# Nanobody variants against an EthD domain-containing protein

The starting design was a 119-residue nanobody that set all three of its binding loops (CDR1, CDR2 and CDR3) against a mostly helical patch of its target, an EthD domain-containing protein.

Target sequence: MTVNATVLYPTEADATFDLDYYLKTHMPLVSKNWSKYGLKSWQVIQYQTAPDGSKPYNIGALLTWESADGLKNALAGEEAATVFGDVPNFSNKSPIFIAGDIVGTS

Starting nanobody: EVQLVESGGGLVQPGRSLTLSCAASGFDVSIYAMGWYRQAPGKQRELVAAIGPFFTDYADSVKGRFTISRDNAKNSIYLQMNSLRPEDTALYYCARMTLLDGEWIVLYWGQGTQVTVSS

The predicted pose of the binder on its target:
Amino acid sequence: MTVNATVLYPTEADATFDLDYYLKTHMPLVSKNWSKYGLKSWQVIQYQTAPDGSKPYNIGALLTWESADGLKNALAGEEAATVFGDVPNFSNKSPIFIAGDIVGTS
Amino acid sequence: EVQLVESGGGLVQPGRSLTLSCAASGFDVSIYAMGWYRQAPGKQRELVAAIGPFFTDYADSVKGRFTISRDNAKNSIYLQMNSLRPEDTALYYCARMTLLDGEWIVLYWGQGTQVTVSS
């Protein structure tokens, strides 16, 4: 069963995020290191302010994986230190990470 | 140089609790997979709990009783062991490890700390 991993970077007064680096360097690094574990695709989202005026997250990434086992292997594998160690090059905030089964599509 | 130093083992009565600690040096615990293994007399080492930046995992025999955690500021991991049973008696090892082809490969072991659960 395919799964989603969602990575969210918070909107905070002192938060910085280098989107150009993220798109041109970090996400290709993720693909290079994790495609062998079944990473199928990713989408990066620059969020808008919600209708209620809030914006809890600034940047998100949606990663589609072939299986939950593939995601686990990627997160626990030897390449993970390279991927996670790259975060300070584009963000001064730690992301929120959530994952789950994709239980419906159109 | 990578070092893992366990502490907190001891003799306890069944039903009681212990907290094991593992102080790491030579690497940043926040970006690696780590865990606790145990070895009962006459048995092979078995994984008890694993922790990474964005996951935890537990052996079925300890789910709901044991909690693995990490303190990045102290560069340490912990194992909170509640509702201890005699079958939890073992030498407990801290490990830095990686998952390769569905199998855990331990790259570094600590020295171990003894947990004994008996009346």

Residues are numbered sequentially along each chain, not by an antibody scheme. The binder's Ile31, Tyr32, Pro53 and Phe54 covered a nonpolar surface formed by target Ala81, Phe84 and Phe97. Binder Phe55, Leu99 and Trp104 gathered around target Ala76, while binder Asp57 and Thr98 supplied polar contacts.

All structures and outcomes here were computed, and none was confirmed by experiment. Each variant was made from, and compared with, the best design so far, called the parent sequence.

## CDR1 and CDR2 beside target Lys72 and Ala76

Versus the parent sequence, Ala33Arg + Phe55Ile was predicted to be a much weaker binder. Binder Ala33 had only grazed target Ala76, while Phe55 lay against target Leu75 and Ala76. The variant could not be placed reliably on the target. A bulky charge near nonpolar residues or the loss of the aromatic ring could have been responsible.

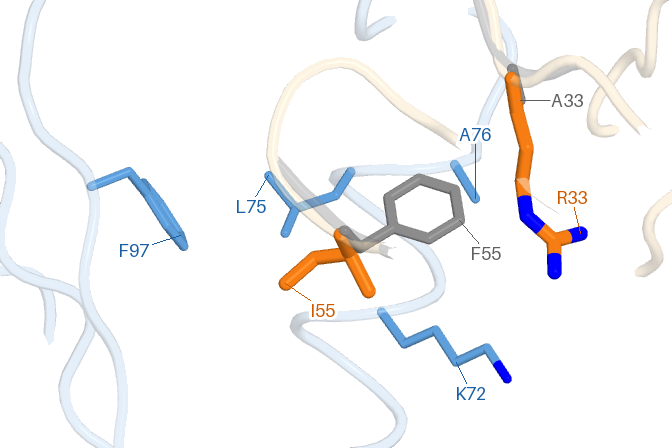
Ala33Arg + Phe55Ile is overlaid on the parent's pose, with old side chains gray, new ones orange, and target Lys72, Leu75, Ala76 and Phe97 blue. The close-ups each come from a single predicted structure, whose polar contacts are dashed; a bond that most other predictions lack is treated as absent in the text.

The computed effect of Asp57Gln on binding was strongly negative. In CDR2, Asp57 had formed a salt bridge with target Lys72. Glutamine can form hydrogen bonds but has no charge, which may explain why no dependable binding mode emerged.

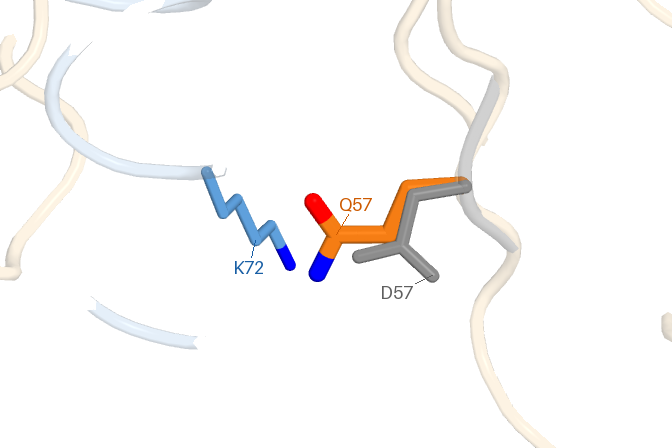
Asp57Gln is overlaid on the parent's pose beside target Lys72.

## CDR3 and CDR1 along the target's helices

Gly102Leu in the binder was expected to lower affinity sharply. This CDR3 glycine had made only glancing contact with target Asn73, and the variant's placement was uncertain. So slight a contact did not explain the loss.

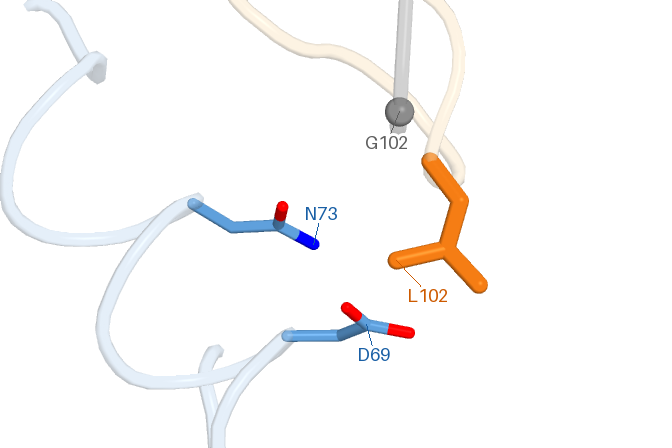
Gly102Leu is shown with target Asp69 and Asn73.

With Ile31Asn, the binder was predicted to hold the target far less avidly. Ile31 in CDR1 had rested against target Ala81 and Phe84, and the variant found no clear position. A polar amide was probably a poor partner for that methyl group and aromatic ring.

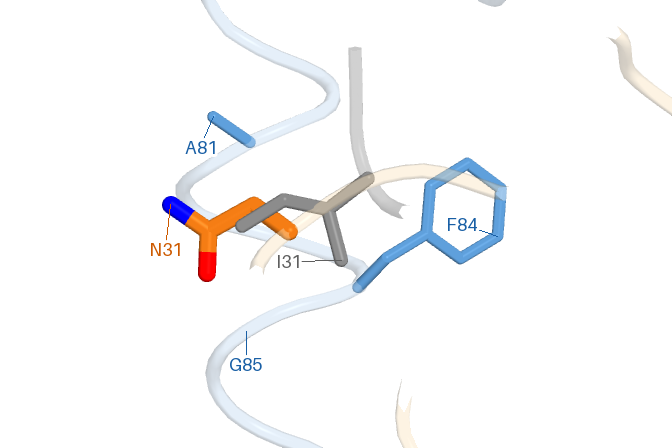
Ile31Asn is shown with target Ala81, Phe84 and Gly85.

Binding was modelled for Leu99His + Gly102His, which hurt it badly. Binder Leu99 had lain across target Lys72, Asn73 and Ala76, with a backbone-to-backbone hydrogen bond to Ala76, whereas Gly102 only brushed target Asn73. No reliable complex resulted. Losing the leucine's fit was a plausible cause, although neither histidine was tested alone.

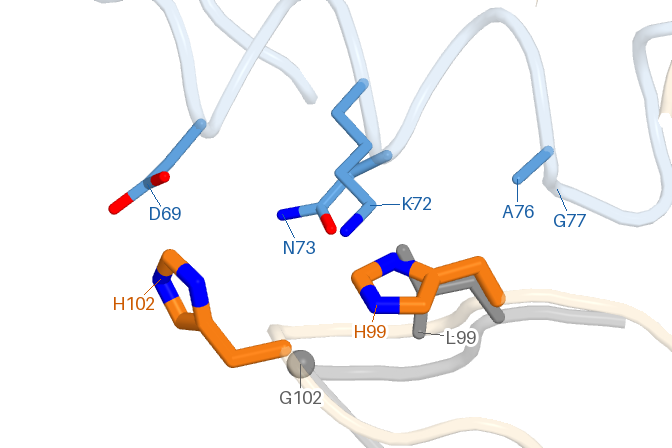
Leu99His + Gly102His is overlaid on the parent's pose near target Asp69, Lys72, Asn73 and Ala76.

The Thr98Gln variant was predicted to bind much more weakly than its parent. Binder Thr98 had hydrogen-bonded to the target backbone at Ala76 and Glu78. The variant's position was unresolved, but glutamine may have been too long for a site so close to the target's main chain.

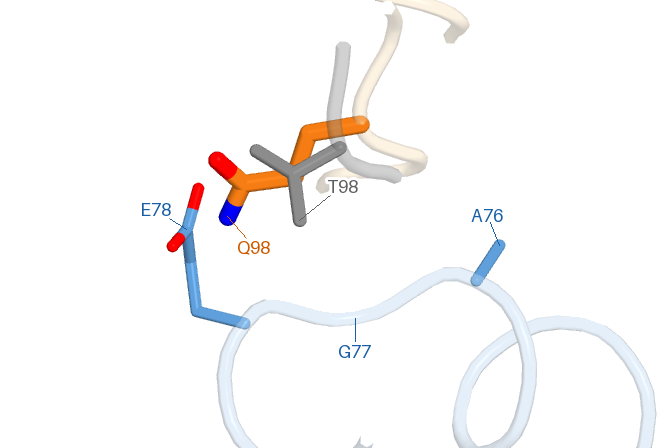
Thr98Gln is shown with target Ala76, Gly77 and Glu78.

The modelled effect of Leu107Lys on binding was strongly positive. Neither side chain at this CDR3 position touched the target steadily. Elsewhere, binder Thr98 gained contact with target Gly77 and lost its hydrogen bond to the backbone of target Glu78. These shifts did not readily explain the gain, though longer-range attraction to that glutamate may have contributed. Lys107 was carried forward.

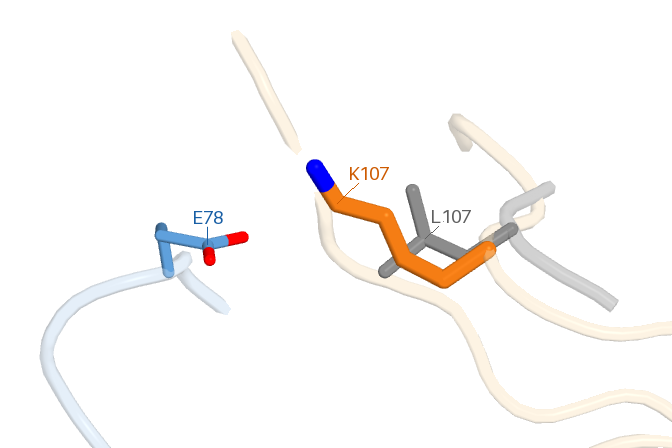
Leu107Lys is shown with target Glu78.

Gly102Leu, repeated on the new parent, was again expected to reduce affinity greatly. The glycine had still only skimmed target Asn73, and the variant again lacked a trustworthy placement. Lys107 was evidently not enough to accommodate this mutation.

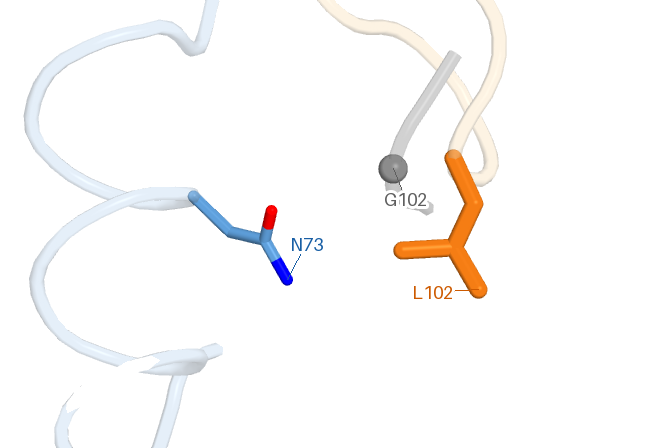
Gly102Leu is shown with target Asn73.

## The charged and aromatic contacts of CDR2

With Asp57Ile, the binder was predicted to bind far less avidly. Isoleucine removed the charge that had paired with target Lys72, and the complex became uncertain. Since polar glutamine had also fared poorly, the negative charge itself seemed to matter.

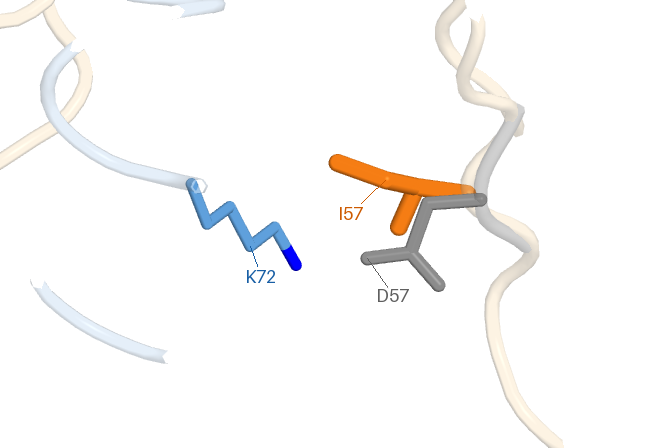
Asp57Ile is overlaid on the parent's pose beside target Lys72.

Binding was computed for Phe55Tyr, which hurt it severely. Tyrosine sat against target Leu75 and Ala76 as phenylalanine had, so the contacts did not explain the difference. One possibility was that the added hydroxyl lost access to water without gaining a hydrogen-bond partner.

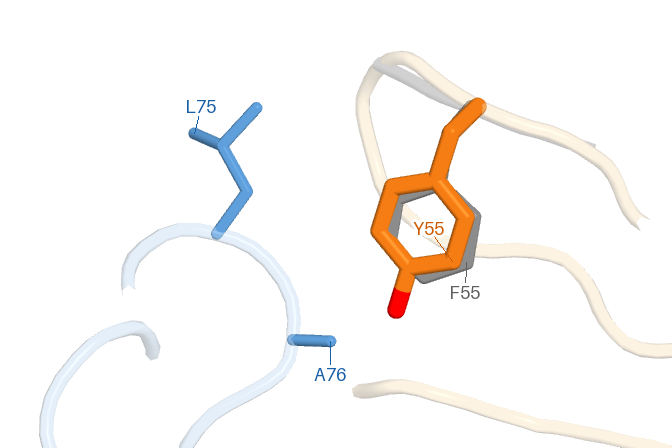
Phe55Tyr is shown with target Leu75 and Ala76.

## Nonpolar contacts across the binding loops

Against the parent sequence, Tyr32Trp + Leu99Lys was predicted to be by far the weaker binder. Binder Tyr32 had touched target Ala81, and Leu99 had spanned target Lys72, Asn73 and Ala76. The variant had no well-defined placement. The larger ring may have crowded CDR1, or the new lysine may have repelled target Lys72.

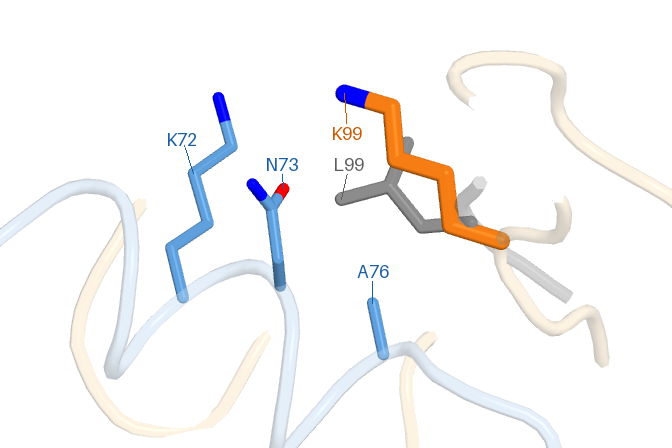
Leu99Lys is shown with target Lys72, Asn73 and Ala76.

The predicted effect of Phe54Ile + Lys107Ala was strongly negative, and no convincing complex emerged. Binder Phe54 had nestled against target Phe84 and Phe97, an aromatic cluster that isoleucine might fill poorly. However, the variant also gave up Lys107, which had helped without steady target contact, so either mutation could have contributed.

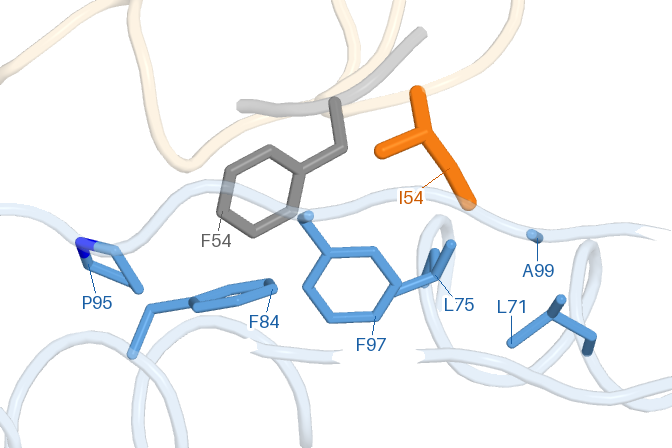
Phe54Ile is shown with target residues including Leu75, Phe84, Pro95 and Phe97.

Ile31Thr + Leu99Tyr was expected to lower affinity greatly. Binder Thr31 kept contact with target Ala81 and Phe84 but lost Gly85, which isoleucine reached in this parent. Tyr99 retained the leucine's contacts and added a hydrogen bond to target Asp69. Binder Ala33 also settled against target Ala76, and binder Asp101 gained hydrogen bonds to target Asn73. Poorer nonpolar fit at either mutated site may have outweighed these additions, since a new hydrogen bond often merely replaces one made with water.

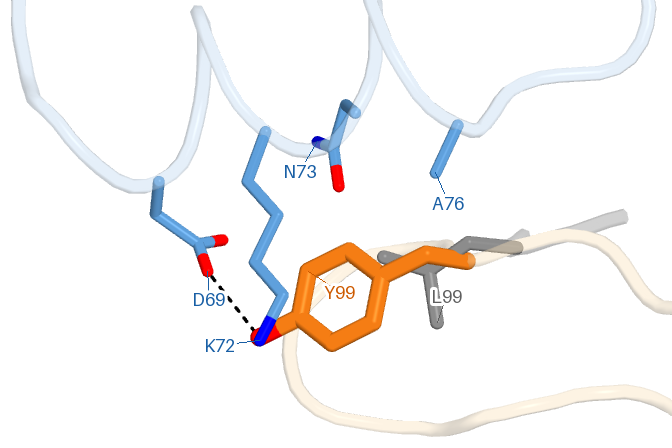
Leu99Tyr is shown with target Asp69, Lys72, Asn73 and Ala76.

## Around target Lys72, Asn73 and Glu78

With Gly102Asn, the binder was predicted to hold the target more avidly. Where glycine had scarcely reached target Asn73, asparagine hydrogen-bonded to it, with both backbone and side-chain atoms involved. Binder Phe54 also gained contact with target Pro95. The new bonds probably helped anchor CDR3, and Asn102 joined Lys107 in the parent sequence.

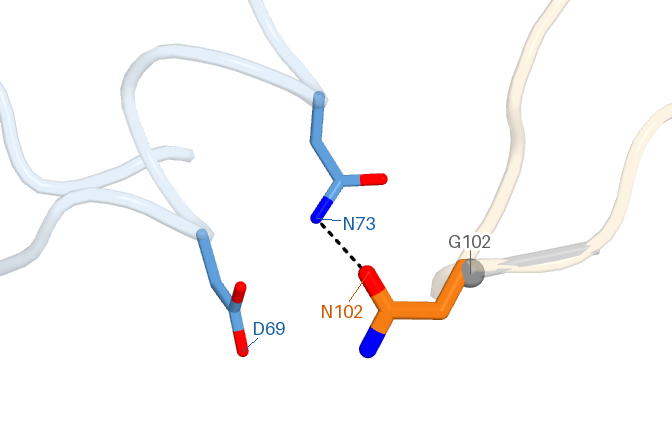
Gly102Asn is shown with target Asp69 and Asn73.

Binding was modelled for Leu99Thr, which hurt it badly and left the binder's position uncertain. Shorter and more polar, threonine probably could not reproduce the leucine's fit across target Lys72, Asn73 and Ala76. Unlike the earlier paired mutations, this one isolated the importance of binder Leu99.

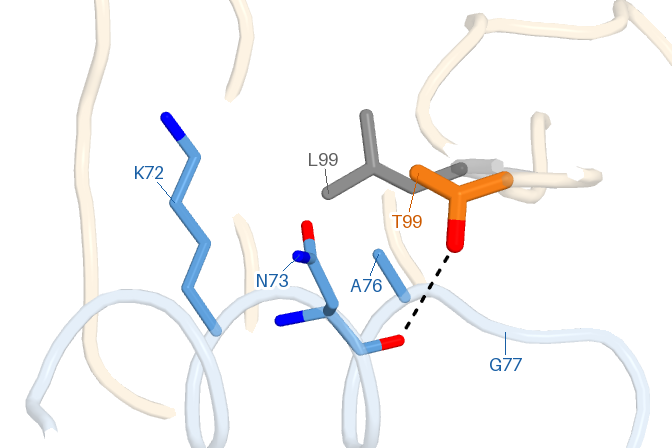
Leu99Thr is shown with target Lys72, Asn73, Ala76 and Gly77.

Versus the parent sequence, Leu100Arg was predicted to be about as good a binder. Leucine had lightly touched target Asn73, whereas arginine formed a salt bridge with target Glu78. The cost of drawing both charges away from water may have offset their attraction. The parent sequence stayed unchanged.

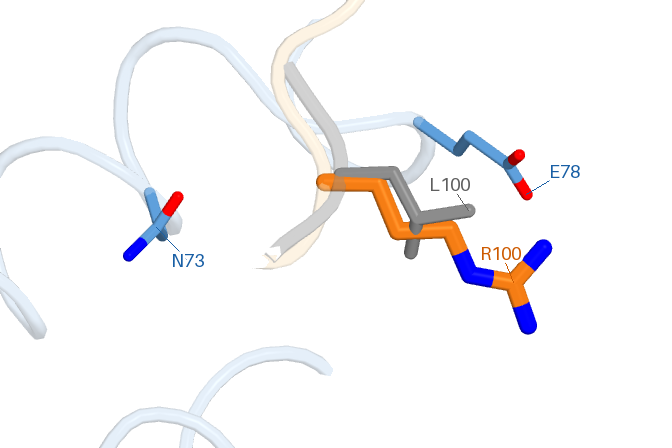
Leu100Arg is shown with target Asn73 and Glu78.

The computed effect of Asp57Lys was strongly negative. It replaced the acidic partner of target Lys72 with a like charge, and the variant could not be positioned reliably. Repulsion was possible, but the lost salt bridge was common to every replacement tried here.

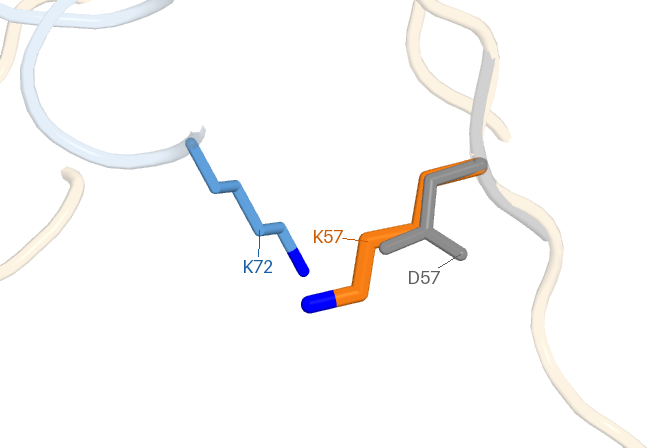
Asp57Lys is overlaid on the parent's pose beside target Lys72.

Leu100Arg + Asn102Leu was expected to raise affinity, and both mutations were kept. Arg100 again traded a faint contact with target Asn73 for a salt bridge to Glu78. Leu102 gave up the side-chain hydrogen bond to target Asn73, kept the backbone one, and leaned against target Asp69 and Lys72. Binder Asp101 gained a backbone hydrogen bond to target Asn73, and binder Lys107 now also paired with target Glu78. Meanwhile, binder Phe55 lost contact with target Leu75, as did binder Leu99 with target Asn73.

Arg100 alone had been neutral, and Leu102 without it had been strongly unfavorable, so the benefit appeared to depend on the combination. Perhaps arginine held CDR3 in a position where the leucine could fit.

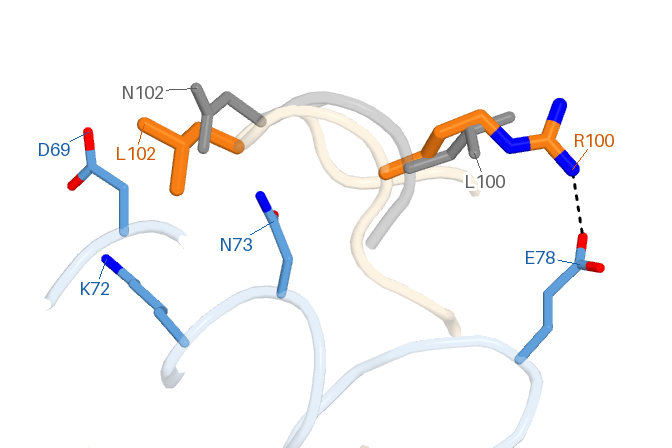
Leu100Arg + Asn102Leu is shown with target Asp69, Lys72, Asn73 and Glu78.

## The interface as a whole

The best design overall carried Leu100Arg + Gly102Leu + Leu107Lys relative to the start. It was predicted to bind far better than the starting nanobody, and its interface was modelled with confidence.

Final nanobody: EVQLVESGGGLVQPGRSLTLSCAASGFDVSIYAMGWYRQAPGKQRELVAAIGPFFTDYADSVKGRFTISRDNAKNSIYLQMNSLRPEDTALYYCARMTLRDLEWIVKYWGQGTQVTVSS

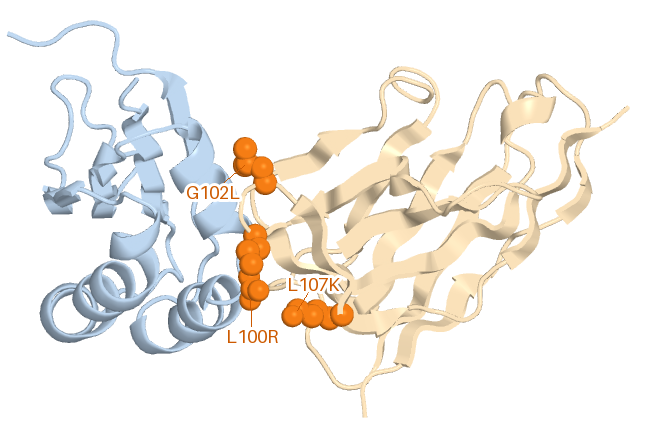
The final complex is shown with the target pale blue, the binder pale orange, and side chains that differ from the start as orange spheres.

Against this target, the predictions favored a nonpolar core with well-placed charges around it. That meant binder Ile31 against target Ala81 and Phe84, and binder Phe55 and Leu99 around target Ala76. Binder position 57 called for an acid to meet target Lys72, and position 98 for a compact threonine beside the target backbone. The binder's aromatic Tyr32, Phe54 and Trp104 also lined the interface, though none was tested alone. In CDR3, the preferred arrangement combined Arg100 and Lys107 near target Glu78 with Leu102; without Arg100, asparagine suited position 102 better.

The predictions argued against removing the binder's charge at 57, lengthening its side chain at 98, or introducing Leu102 without Arg100. They also disfavored polar groups at binder positions 31, 55 and 99, where even the added hydroxyl of Tyr55 was costly.